Q: The target is an IS110 family transposase from Enterobacteriaceae, or perhaps one domain of it. The binder is a nanobody of 122 residues.
Target sequence: MTVYIGIDIARRKFDAAELCDGAYRCKTFENTPAGFTALYNWLKADSIPDIHVCLKATGNYGTALATFLYEKNLKVSVVNPARIKGFAASELTRTKTDKADSRLIARFCKAAQPDPWRPVPAPSENFRL
Starting nanobody sequence: EVQLQASGGGFVQPGGSLRLSCAASGATFGYYLMGWFRQAPGKEREFVSAITSGSIETHYYADSVKGRFTISRDNSKNTVYLQMNSLRAEDTATYYCAWIEVGFYGPQLTYWGQGTQVTVSS

Folding the sequences together gives this model.
């Protein structure tokens, strides 16, 4: 059983939506290391073994969170905002009434199964040149 | 708006050692690398060493310094160190600390400190 997490990131906070078996639970966290730990504990509270987290790649506000989740051995995907916008348009028109972008991102995560993301290490070959 | 303060340069004879420090302040959250570049007169700035942020540390070295230089960090002080051993005349350069912002798809923006001089001479 896999739960899908949609994360909508802003500079100071982020909204998380957990989609499991067609039901959501949602919470807002600080975009800080303390908030990352709080998110991780909130995700683990359900004791579900398979977690897939998707983040929208809007600017760089989410790079620290994505890296933190990756380092916790969670499956993390980073998604182009245009793909999420296209997915929203391809759903029935009433999806615009969904009040949380994090829920939309979670639905996209489940439907599209985006490839895992990993932090890009500084390319040692480029630094040597 | 990252501010970088580098120190530890000086004169040393070949075979000697120096330790450089670079303290970062300002907006230092996010995923980034800190490291060192150097520039000798009349040459292009070249990469020396870097270390990743986060809990998994990855250390990068230029081939010319591998085995002689060691990069480390102290996250409680937002500081990186470069231990330079077995120094050679060709290590003579101005050493610049760098803070490298890493986006989702790789490095994006580099902040530079003021240089500190390292001179290796008989």
């Amino acid at each position: 059983m896999t739960v899908y997490i949609g994360i909508d990131i802003a500079r100071r906070k982020f909204d998380a939506a957990e989609l499991c078996d067609g039901a959501y639970r949602c919470k807002t966290f600080e975009n800080t290391p303390a908030g990352f730990t709080a998110l991780y504990n909130w995700l683990k509270a359900d004791s579900i073994p398979d977690i897939h987290v998707c983040l929208k790649a809007t600017g760089n506000y989410g790079t620290a969170l994505a890296t933190f989740l990756y380092e916790k051995n969670l499956k993390v995907s980073v998604v182009n905002p245009a793909r999420i916008k296209g997915f929203a348009a391809s759903e029935l028109t009433r999806t615009k009434t969904d009040k949380a972008d994090s829920r939309l991102i979670a639905r996209f995560c489940k439907a599209a199964q985006p490839d895992p993301w990993r932090p890009v290490p500084a390319p040692s070959e480029n630094f040597r040149l | 708006e990252v501010q970088l303060q580098a120190s530890g340069g000086g004169f040393v004879q070949p075979g000697g050692s120096l330790r450089l420090s670079c303290a970062a302040s300002g907006a230092t959250f996010g995923y980034y690398l800190m490291g060192w570049f150097r520039q000798a007169p009349g040459k292009e700035r070249e990469f020396v060493s870097a270390i990743t942020s986060g809990s998994i540390e990855t250390h990068y070295y230029a081939d010319s310094v591998k085995g002689r230089f060691t990069i480390s960090r102290d996250n409680s002080k937002n500081t990186v160190y470069l231990q330079m051993n077995s120094l050679r005349a060709e290590d003579t350069a101005t050493y610049y600390c760098a803070w490298i912002e890493v986006g989702f798809y790789g490095p994006q923006l580099t902040y530079w400190g003021q240089g500190t001089q390292v001179t290796v001479s008989s």
What is this target, and where does the nanobody sit?

A: IS110 family transposases are enzymes that move insertion sequences from one place in DNA to another. No binding was measured here: the structures and the effects described are all output from a structure prediction model. Both chains are numbered sequentially, so the nanobody positions don't follow an antibody scheme.

In the model, the site has two parts. One is the target's helix from G62 to K72, with the loop before it (A57 to Y61) and V78 on a nearby strand. The other is the end of the target chain, from W117 to L129. Much of this surface is greasy, with charges at E71, K72, E125 and R128.

The starting nanobody places Y31 of CDR1 against the target's T63, T67 and P119. F104 of CDR3 sits among A57, G62, T63, V78 and W117. F37 and F47 of the framework and I100 of CDR3 lean on F127, while S55 of CDR2 hydrogen-bonds to E71.

Q: Take Y to F at position 105, in CDR3. What does it do?

A: In the starting design, Y105 only grazes the target's A57, V78 and V120. The mutation is predicted to be tolerated, with binding about unchanged, so the best design so far keeps Y105. F105 grazes the same three residues plus W117, and the binder's P107 now rests on N126. The lost hydroxyl probably matters little because the residue makes only light contact.

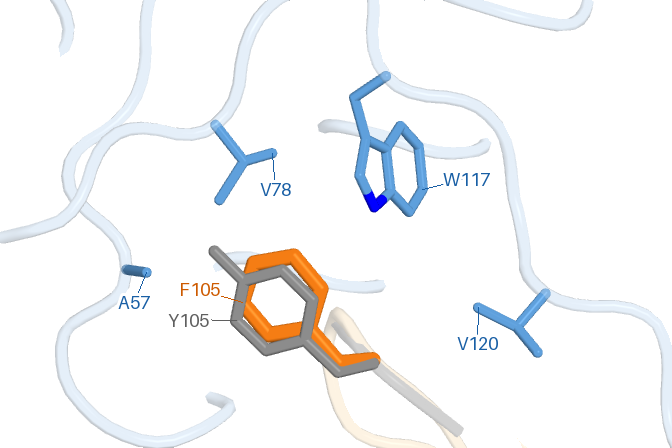
Y to F at position 105, with the old side chain in gray, the new one in orange and the target's A57, V78, W117 and V120 in blue. Throughout, dashed lines are the polar contacts of just the one model drawn; a bond that most other predictions lack is treated as absent in the text.

Q: Next, a triple mutant: G to A at position 54 and S to G at position 55, both in CDR2, with G to F at position 103 in CDR3.

A: G54 lightly touches the target's E71. S55 hydrogen-bonds to E71 through its backbone and again through its side chain, and G103 brushes N60 and T63. Together the mutations are predicted to weaken binding, and the best design so far is unchanged. The model doesn't place any of the three new residues reliably. Glycine at 55 has no side chain to bond with E71, which may be part of the loss, but the mutations can't be separated.

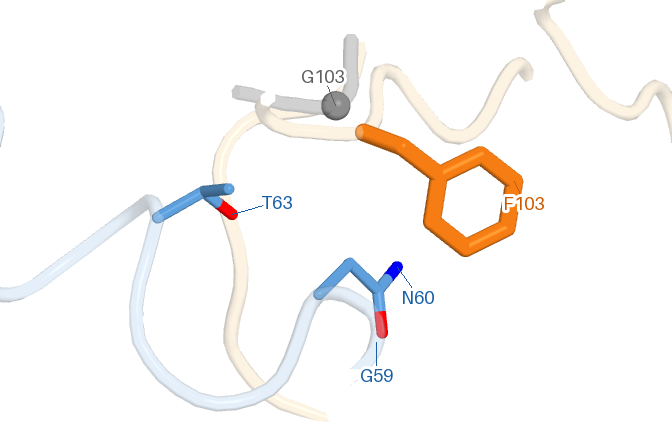
G to F at position 103, beside the target's G59, N60 and T63.

Q: What about L to W at position 33, in CDR1?

A: L33 makes only slight contact with the target's A122 and F127. The mutation is predicted to strengthen binding, and W33 is carried forward. W33 lies firmly against P123 and F127. Elsewhere, the binder's Y31 gains contact with A64, D63 with E125, and P107 with F127. The likely reason is that tryptophan offers a much larger aromatic surface to this greasy stretch.

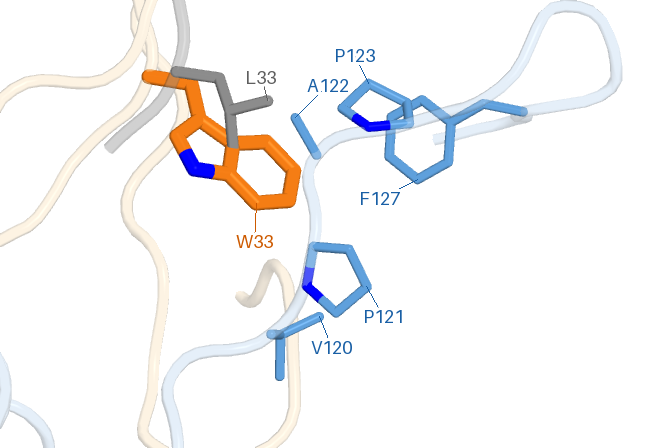
L to W at position 33, with the target's V120, P121, A122, P123 and F127.

Q: And F to L at position 104, in CDR3?

A: F104 is surrounded by the target's A57, G62, T63, A66, V78 and W117, and its backbone hydrogen-bonds to W117. The mutation is computed to be strongly unfavorable, so F104 stays. The model finds no dependable position for L104. Leucine is greasy too, but it is smaller and lacks the ring, so it probably fills this pocket poorly.

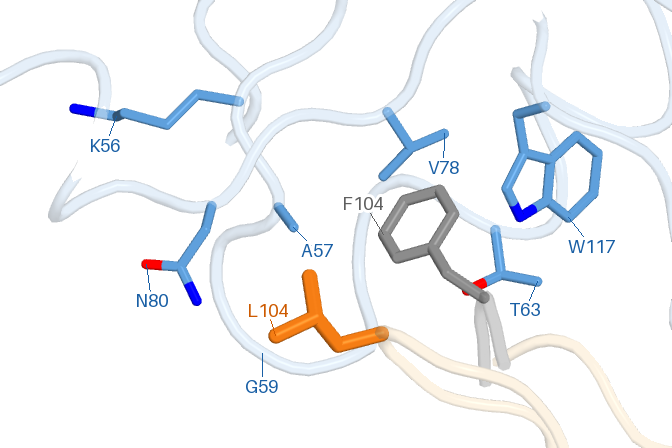
F to L at position 104, with the target's K56, A57, G59, T63, V78, N80 and W117.

Q: How about G to E at position 30, in CDR1?

A: G30 sits lightly beside the target's A64. The mutation is predicted to be very damaging and is dropped, with E30 left in no trustworthy position. A likely reason is that a long, charged side chain suits neither the small space nor the greasy alanine beside it.

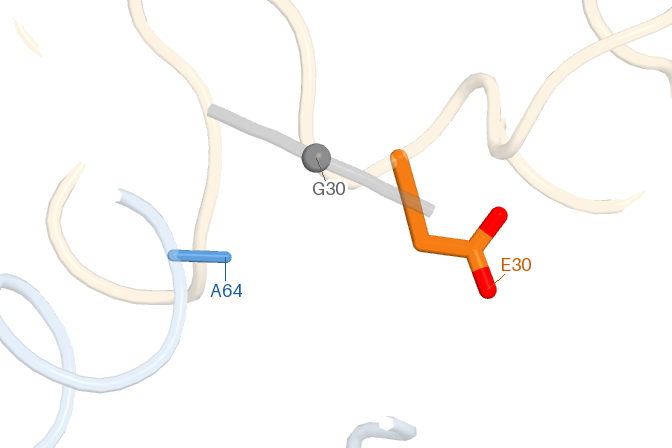
G to E at position 30, laid onto the earlier design's pose, near the target's A64.

Q: Now three together: W to F at position 33, I to L at position 56 in CDR2, and G to K at position 103.

A: W33 rests on the target's P123 and F127, I56 on E71, and G103 skims N60 and T63. The combination is predicted to diminish binding greatly, and W33, I56 and G103 all remain. None of the replacements is placed with confidence. F33 gives up aromatic surface and K103 adds a charge, but nothing here shows which mutation does the harm.

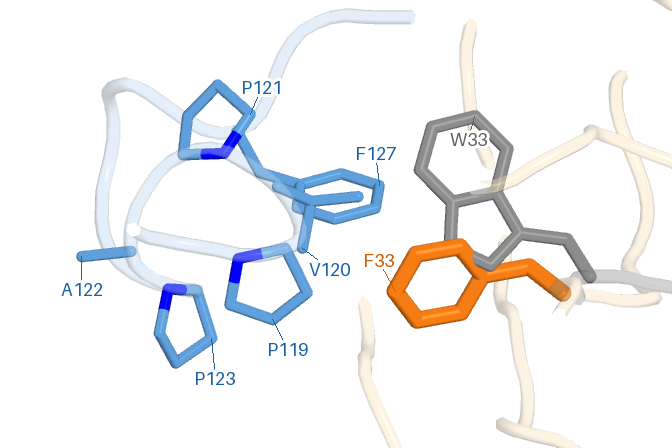
W to F at position 33, with the target's P119, V120, P121, A122, P123 and F127.

Q: Another triple mutant: F to V at position 29 in CDR1, S to F at position 55 in CDR2, and Y to F at position 105 in CDR3.

A: F29 lightly touches the target's N31, S55 makes its two kinds of hydrogen bond to E71, and Y105 grazes V78, W117 and V120. Together, the mutations are expected to help, and all three are carried forward. V29 now rests on Y61. F55 covers F68 and K72 while its backbone keeps the bond to E71, and F105 lies against V78 and W117. Y31 exchanges its A64 contact for a backbone hydrogen bond to T63, and A50 reaches P123. F55 probably contributes by adding greasy surface against F68. F105 alone made no real difference in the starting design, but that doesn't settle how the gain is shared here.

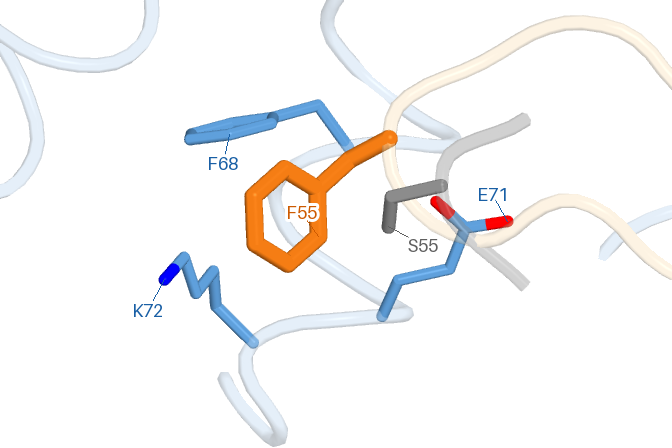
S to F at position 55, with the target's F68, E71 and K72.

Q: What if three neighbors in CDR3 change at once: F to Y at position 104, F to H at position 105, and G to T at position 106?

A: F104 fills the pocket formed by the target's A57, G62, T63, V78 and W117, with its backbone bonded to W117. F105 lies on V78 and W117, and G106 skims V120. This mutant is predicted to bind far less well, so all three original residues stay. The model gives no reliable position for any of the new ones. All three replacements add polar groups to a largely greasy area, which may be the trouble, though their effects can't be told apart.

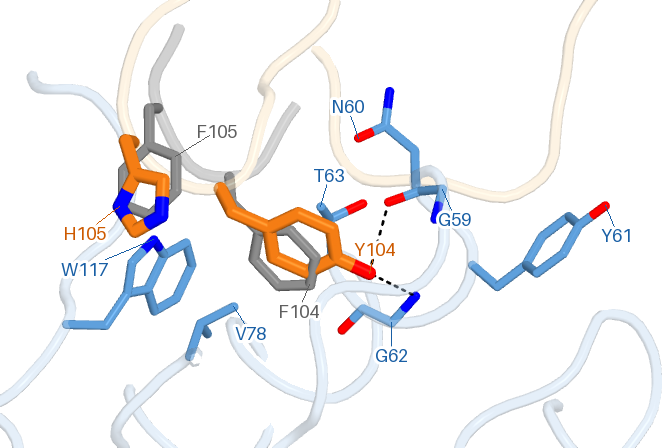
F to Y at position 104 and F to H at position 105, with the target's G59, N60, Y61, G62, T63, V78 and W117.

Q: Then G to A at position 30 and Y to H at position 31, both in CDR1, plus T to I at position 110 in CDR3?

A: G30 lies near the target's N60, T63 and A64. Y31 rests on T63 and T67 and hydrogen-bonds to T63 through its backbone, while T110 touches L129. The mutant is computed to be highly unfavorable and goes no further. None of the new residues settles convincingly. Histidine has a smaller, more polar ring than tyrosine, which may hurt, but the other two mutations could be just as responsible.

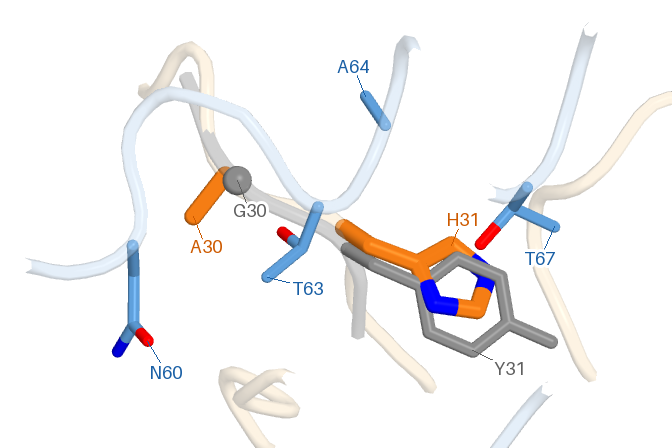
G to A at position 30 and Y to H at position 31, with the target's N60, T63, A64 and T67.

Q: Does G to S at position 30, on its own, behave any differently?

A: G30 is again the residue lightly touching the target's N60, T63 and A64. The mutation is predicted to weaken binding severely, and G30 stays. S30 keeps no consistent contact with the target. I100 gains F127, but W33 loses P121, and the salt bridge between the binder's E44 and the target's R128 disappears. Serine is small, so this position probably has little room for any side chain.

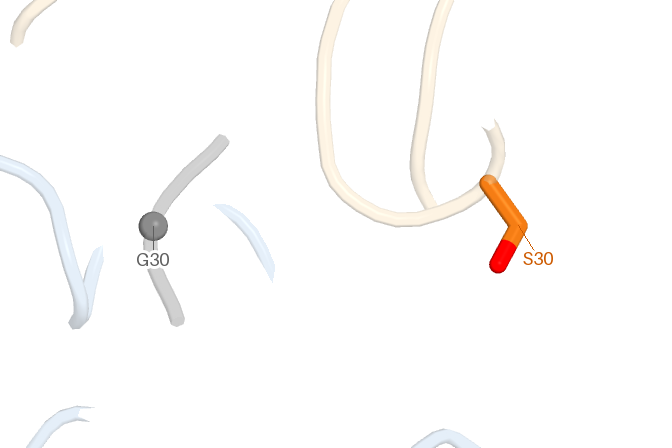
G to S at position 30, with the old binder laid onto the new pose and no target residue close enough to be drawn.

Q: Try Y to K at position 31, F to L at position 104, and G to S at position 106.

A: Y31 holds the target's T63 and T67, F104 fills the pocket around W117, and G106 passes close to V120. Together these mutations are expected to hurt binding badly, so none is kept. No new residue has a believable position. L104 was very damaging alone in an earlier design and probably accounts for much of this, but the shares of K31 and S106 remain unknown.

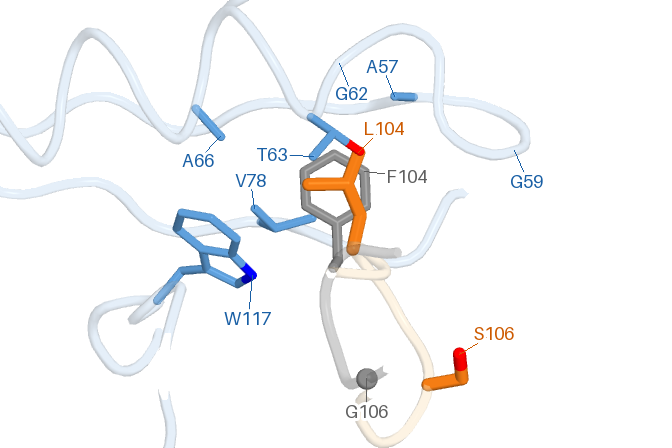
F to L at position 104 and G to S at position 106, with the target's A57, G59, G62, T63, A66, V78 and W117.

Q: What does P to I at position 107, in CDR3, do?

A: P107 rests on the target's F127. The mutation is predicted to be advantageous, and I107 is carried forward. I107 touches both F127 and L129, and F47 and I100 also gain F127. In exchange, A50 loses P123 and Q108 loses its hydrogen bond to N60. More greasy contact at the end of the target chain probably outweighs those losses.

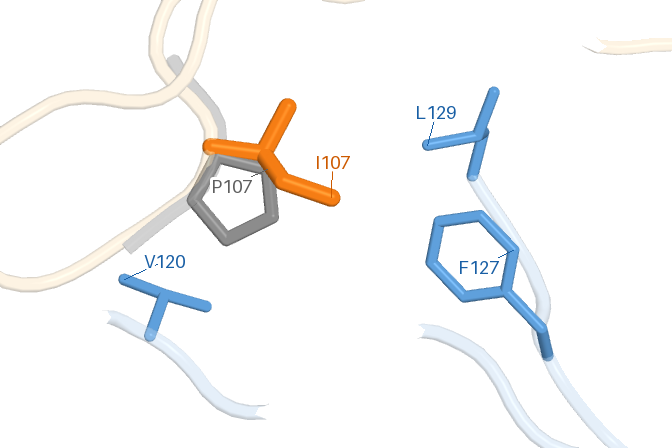
P to I at position 107, with the target's V120, F127 and L129.

Q: Now Y to W at position 31, G to N at position 103, and F to Y at position 104?

A: Y31 bonds to the target's T63 through its backbone and rests on T63 and T67. G103 skims N60, T63 and V120, and F104 occupies its pocket beside W117. Binding is predicted to drop sharply, and the best design so far stands. The model can't place any of the three with confidence. Y104 puts a hydroxyl into a snug, greasy pocket, a plausible cause, but W31 and N103 can't be cleared.

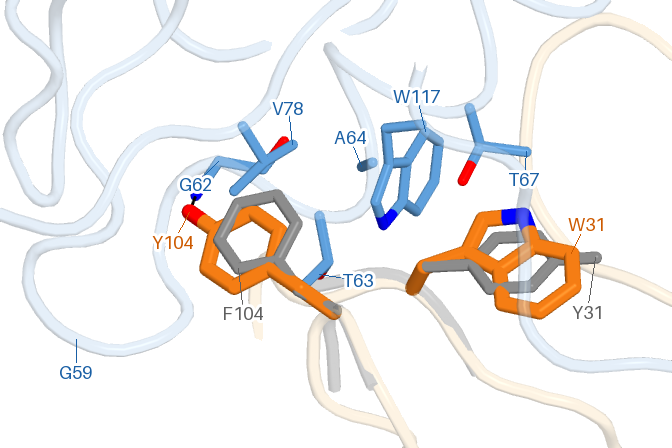
Y to W at position 31 and F to Y at position 104, with the target's G59, G62, T63, A64, T67, V78 and W117.

Q: And T to V at position 110, in CDR3?

A: T110 lies against the target's L129. The mutation is predicted to be tolerated, leaving binding about level, so T110 is kept for now. V110 makes the same contact, while the E44 to R128 salt bridge and a backbone hydrogen bond from D63 to E125 are lost. Valine is close to threonine in size, which fits the small effect.

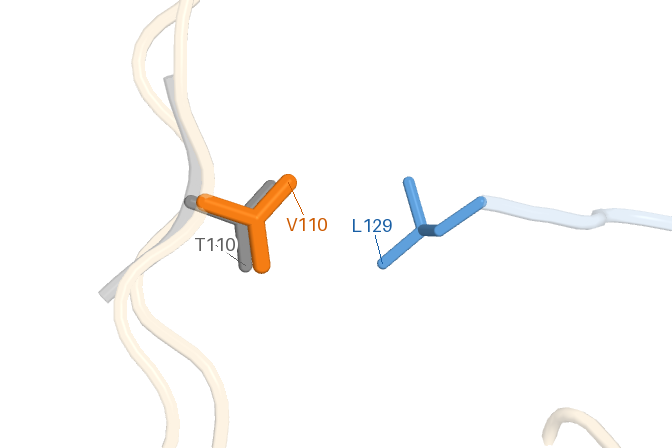
T to V at position 110, with the target's L129.

Q: Next, Y to R at position 31, G to P at position 54, and G to A at position 106.

A: Y31 holds the target's T63 and T67, G54 brushes E71, and G106 brushes V120. The mutant is predicted to bind less well, and it is set aside. R31 keeps the tyrosine's contacts, and its side chain adds a hydrogen bond to the backbone of V120. P54 has no lasting contact, and A106 still only brushes V120. W33 loses V120, F47 loses P123, and E44 loses R128. The lost greasy contacts may outweigh the new bond, but no single mutation can be blamed.

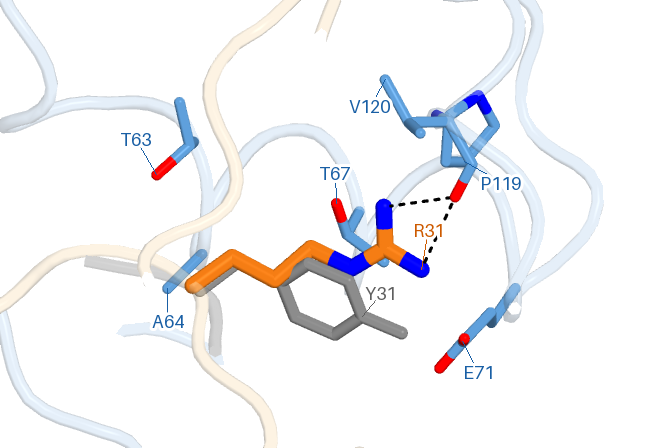
Y to R at position 31, with the target's T63, A64, T67, E71, P119 and V120.

Q: What about G to E at position 106, L to K at position 109, and T to V at position 110, all in CDR3?

A: G106 lightly touches the target's V120, L109 has no stable contact, and T110 rests on L129. The combination is predicted to boost binding, and all three mutations are carried forward. Yet the contacts hardly change: E106 still only skims V120, K109 touches nothing consistently, V110 stays on L129, and I107 loses L129. The contacts don't explain the gain. V110 alone made no real difference in this same background, so E106, K109 or the combination probably matters more.

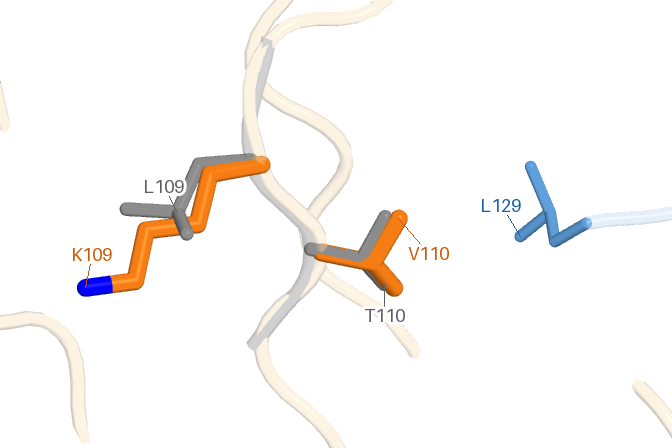
L to K at position 109 and T to V at position 110, with the target's L129.

Q: Would I to L at position 107 change anything?

A: I107 now rests on the target's F127. The mutation is computed to be neutral, neither favorable nor unfavorable to any real degree, so I107 stays. L107 touches V120 as well as F127. The two side chains are similar in size and equally greasy, which probably explains the match.

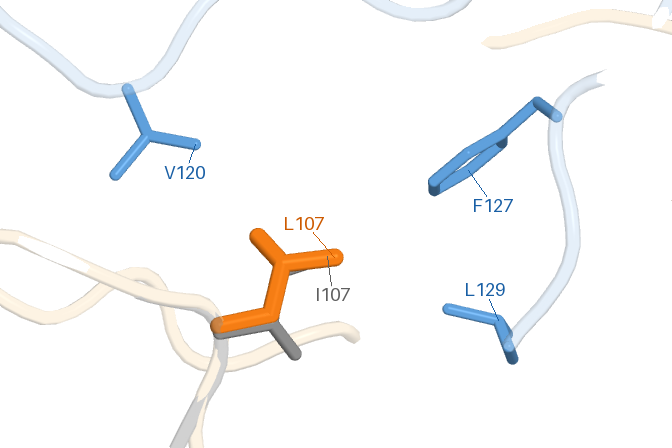
I to L at position 107, with the target's V120, F127 and L129.

Q: Finally, Y to K at position 31, by itself?

A: Y31 has its backbone hydrogen bond to the target's T63 and rests on T63 and T67. The mutation is predicted to diminish binding, and Y31 stays. K31 keeps all of those contacts, A50 gains P123 and I107 gains L129, but E44 loses its salt bridge to R128. That bridge also vanished in the tolerated V110 mutant, so its loss explains little. The missing aromatic ring is a likelier cause, though the contacts don't prove it.

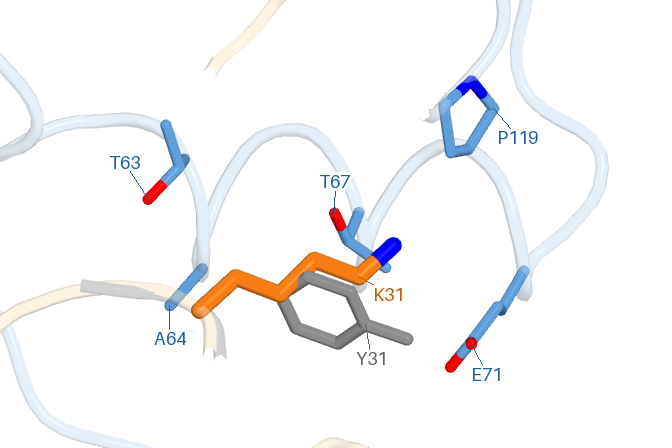
Y to K at position 31, with the target's T63, A64, T67, E71 and P119.

Q: Which design comes out best overall?

A: It is the one that gained E106, K109 and V110, on top of W33, V29, F55, F105 and I107. It is predicted to bind far better than the starting nanobody, and its modelled interface is confident.
Final nanobody sequence: EVQLQASGGGFVQPGGSLRLSCAASGATVGYYWMGWFRQAPGKEREFVSAITSGFIETHYYADSVKGRFTISRDNSKNTVYLQMNSLRAEDTATYYCAWIEVGFFEIQKVYWGQGTQVTVSS

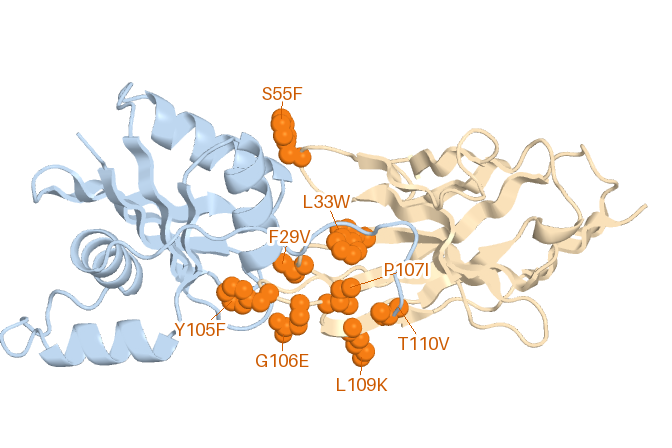
The whole final complex, with the target in pale blue, the binder in pale orange and the side chains that differ from the start as orange spheres.

Q: So what does this target want from a binder?

A: The predictions favor an aromatic, greasy interface that grips both parts of the site. F104 is the clearest anchor, in the pocket of A57, G62, T63, A66, V78 and W117. Leucine there was very damaging alone, and tyrosine appeared only in mutants that failed badly. Beside it, F105 covers V78 and W117.

In CDR1, position 33 favors a large aromatic: W33 reaches P121, A122, P123 and F127. Position 31 favors tyrosine. Lysine alone was worse, while histidine, tryptophan and arginine were tried only in losing combinations. Position 30 favors glycine, since glutamate and serine each did great harm alone.

In CDR2, F55 covers F68 and K72 and keeps a backbone bond to E71, though its benefit was seen only alongside other changes. Near the end of the target chain, position 107 favors a greasy side chain such as isoleucine or leucine, touching F127. V110 rests on L129, with threonine about as good. F37 and F47 of the framework support the same area, and E44 pairs with R128.

What should be avoided is a smaller side chain at 104, any side chain tried so far at 30, and loss of the ring at 31. G103 is best left alone for now, since phenylalanine, lysine and asparagine all came in losing mutants, though none was tested by itself. E106 and K109 belong to the best design, but their contacts don't show why. One weak spot may remain: the binder's D63 lies close to the target's E125, and both are negatively charged.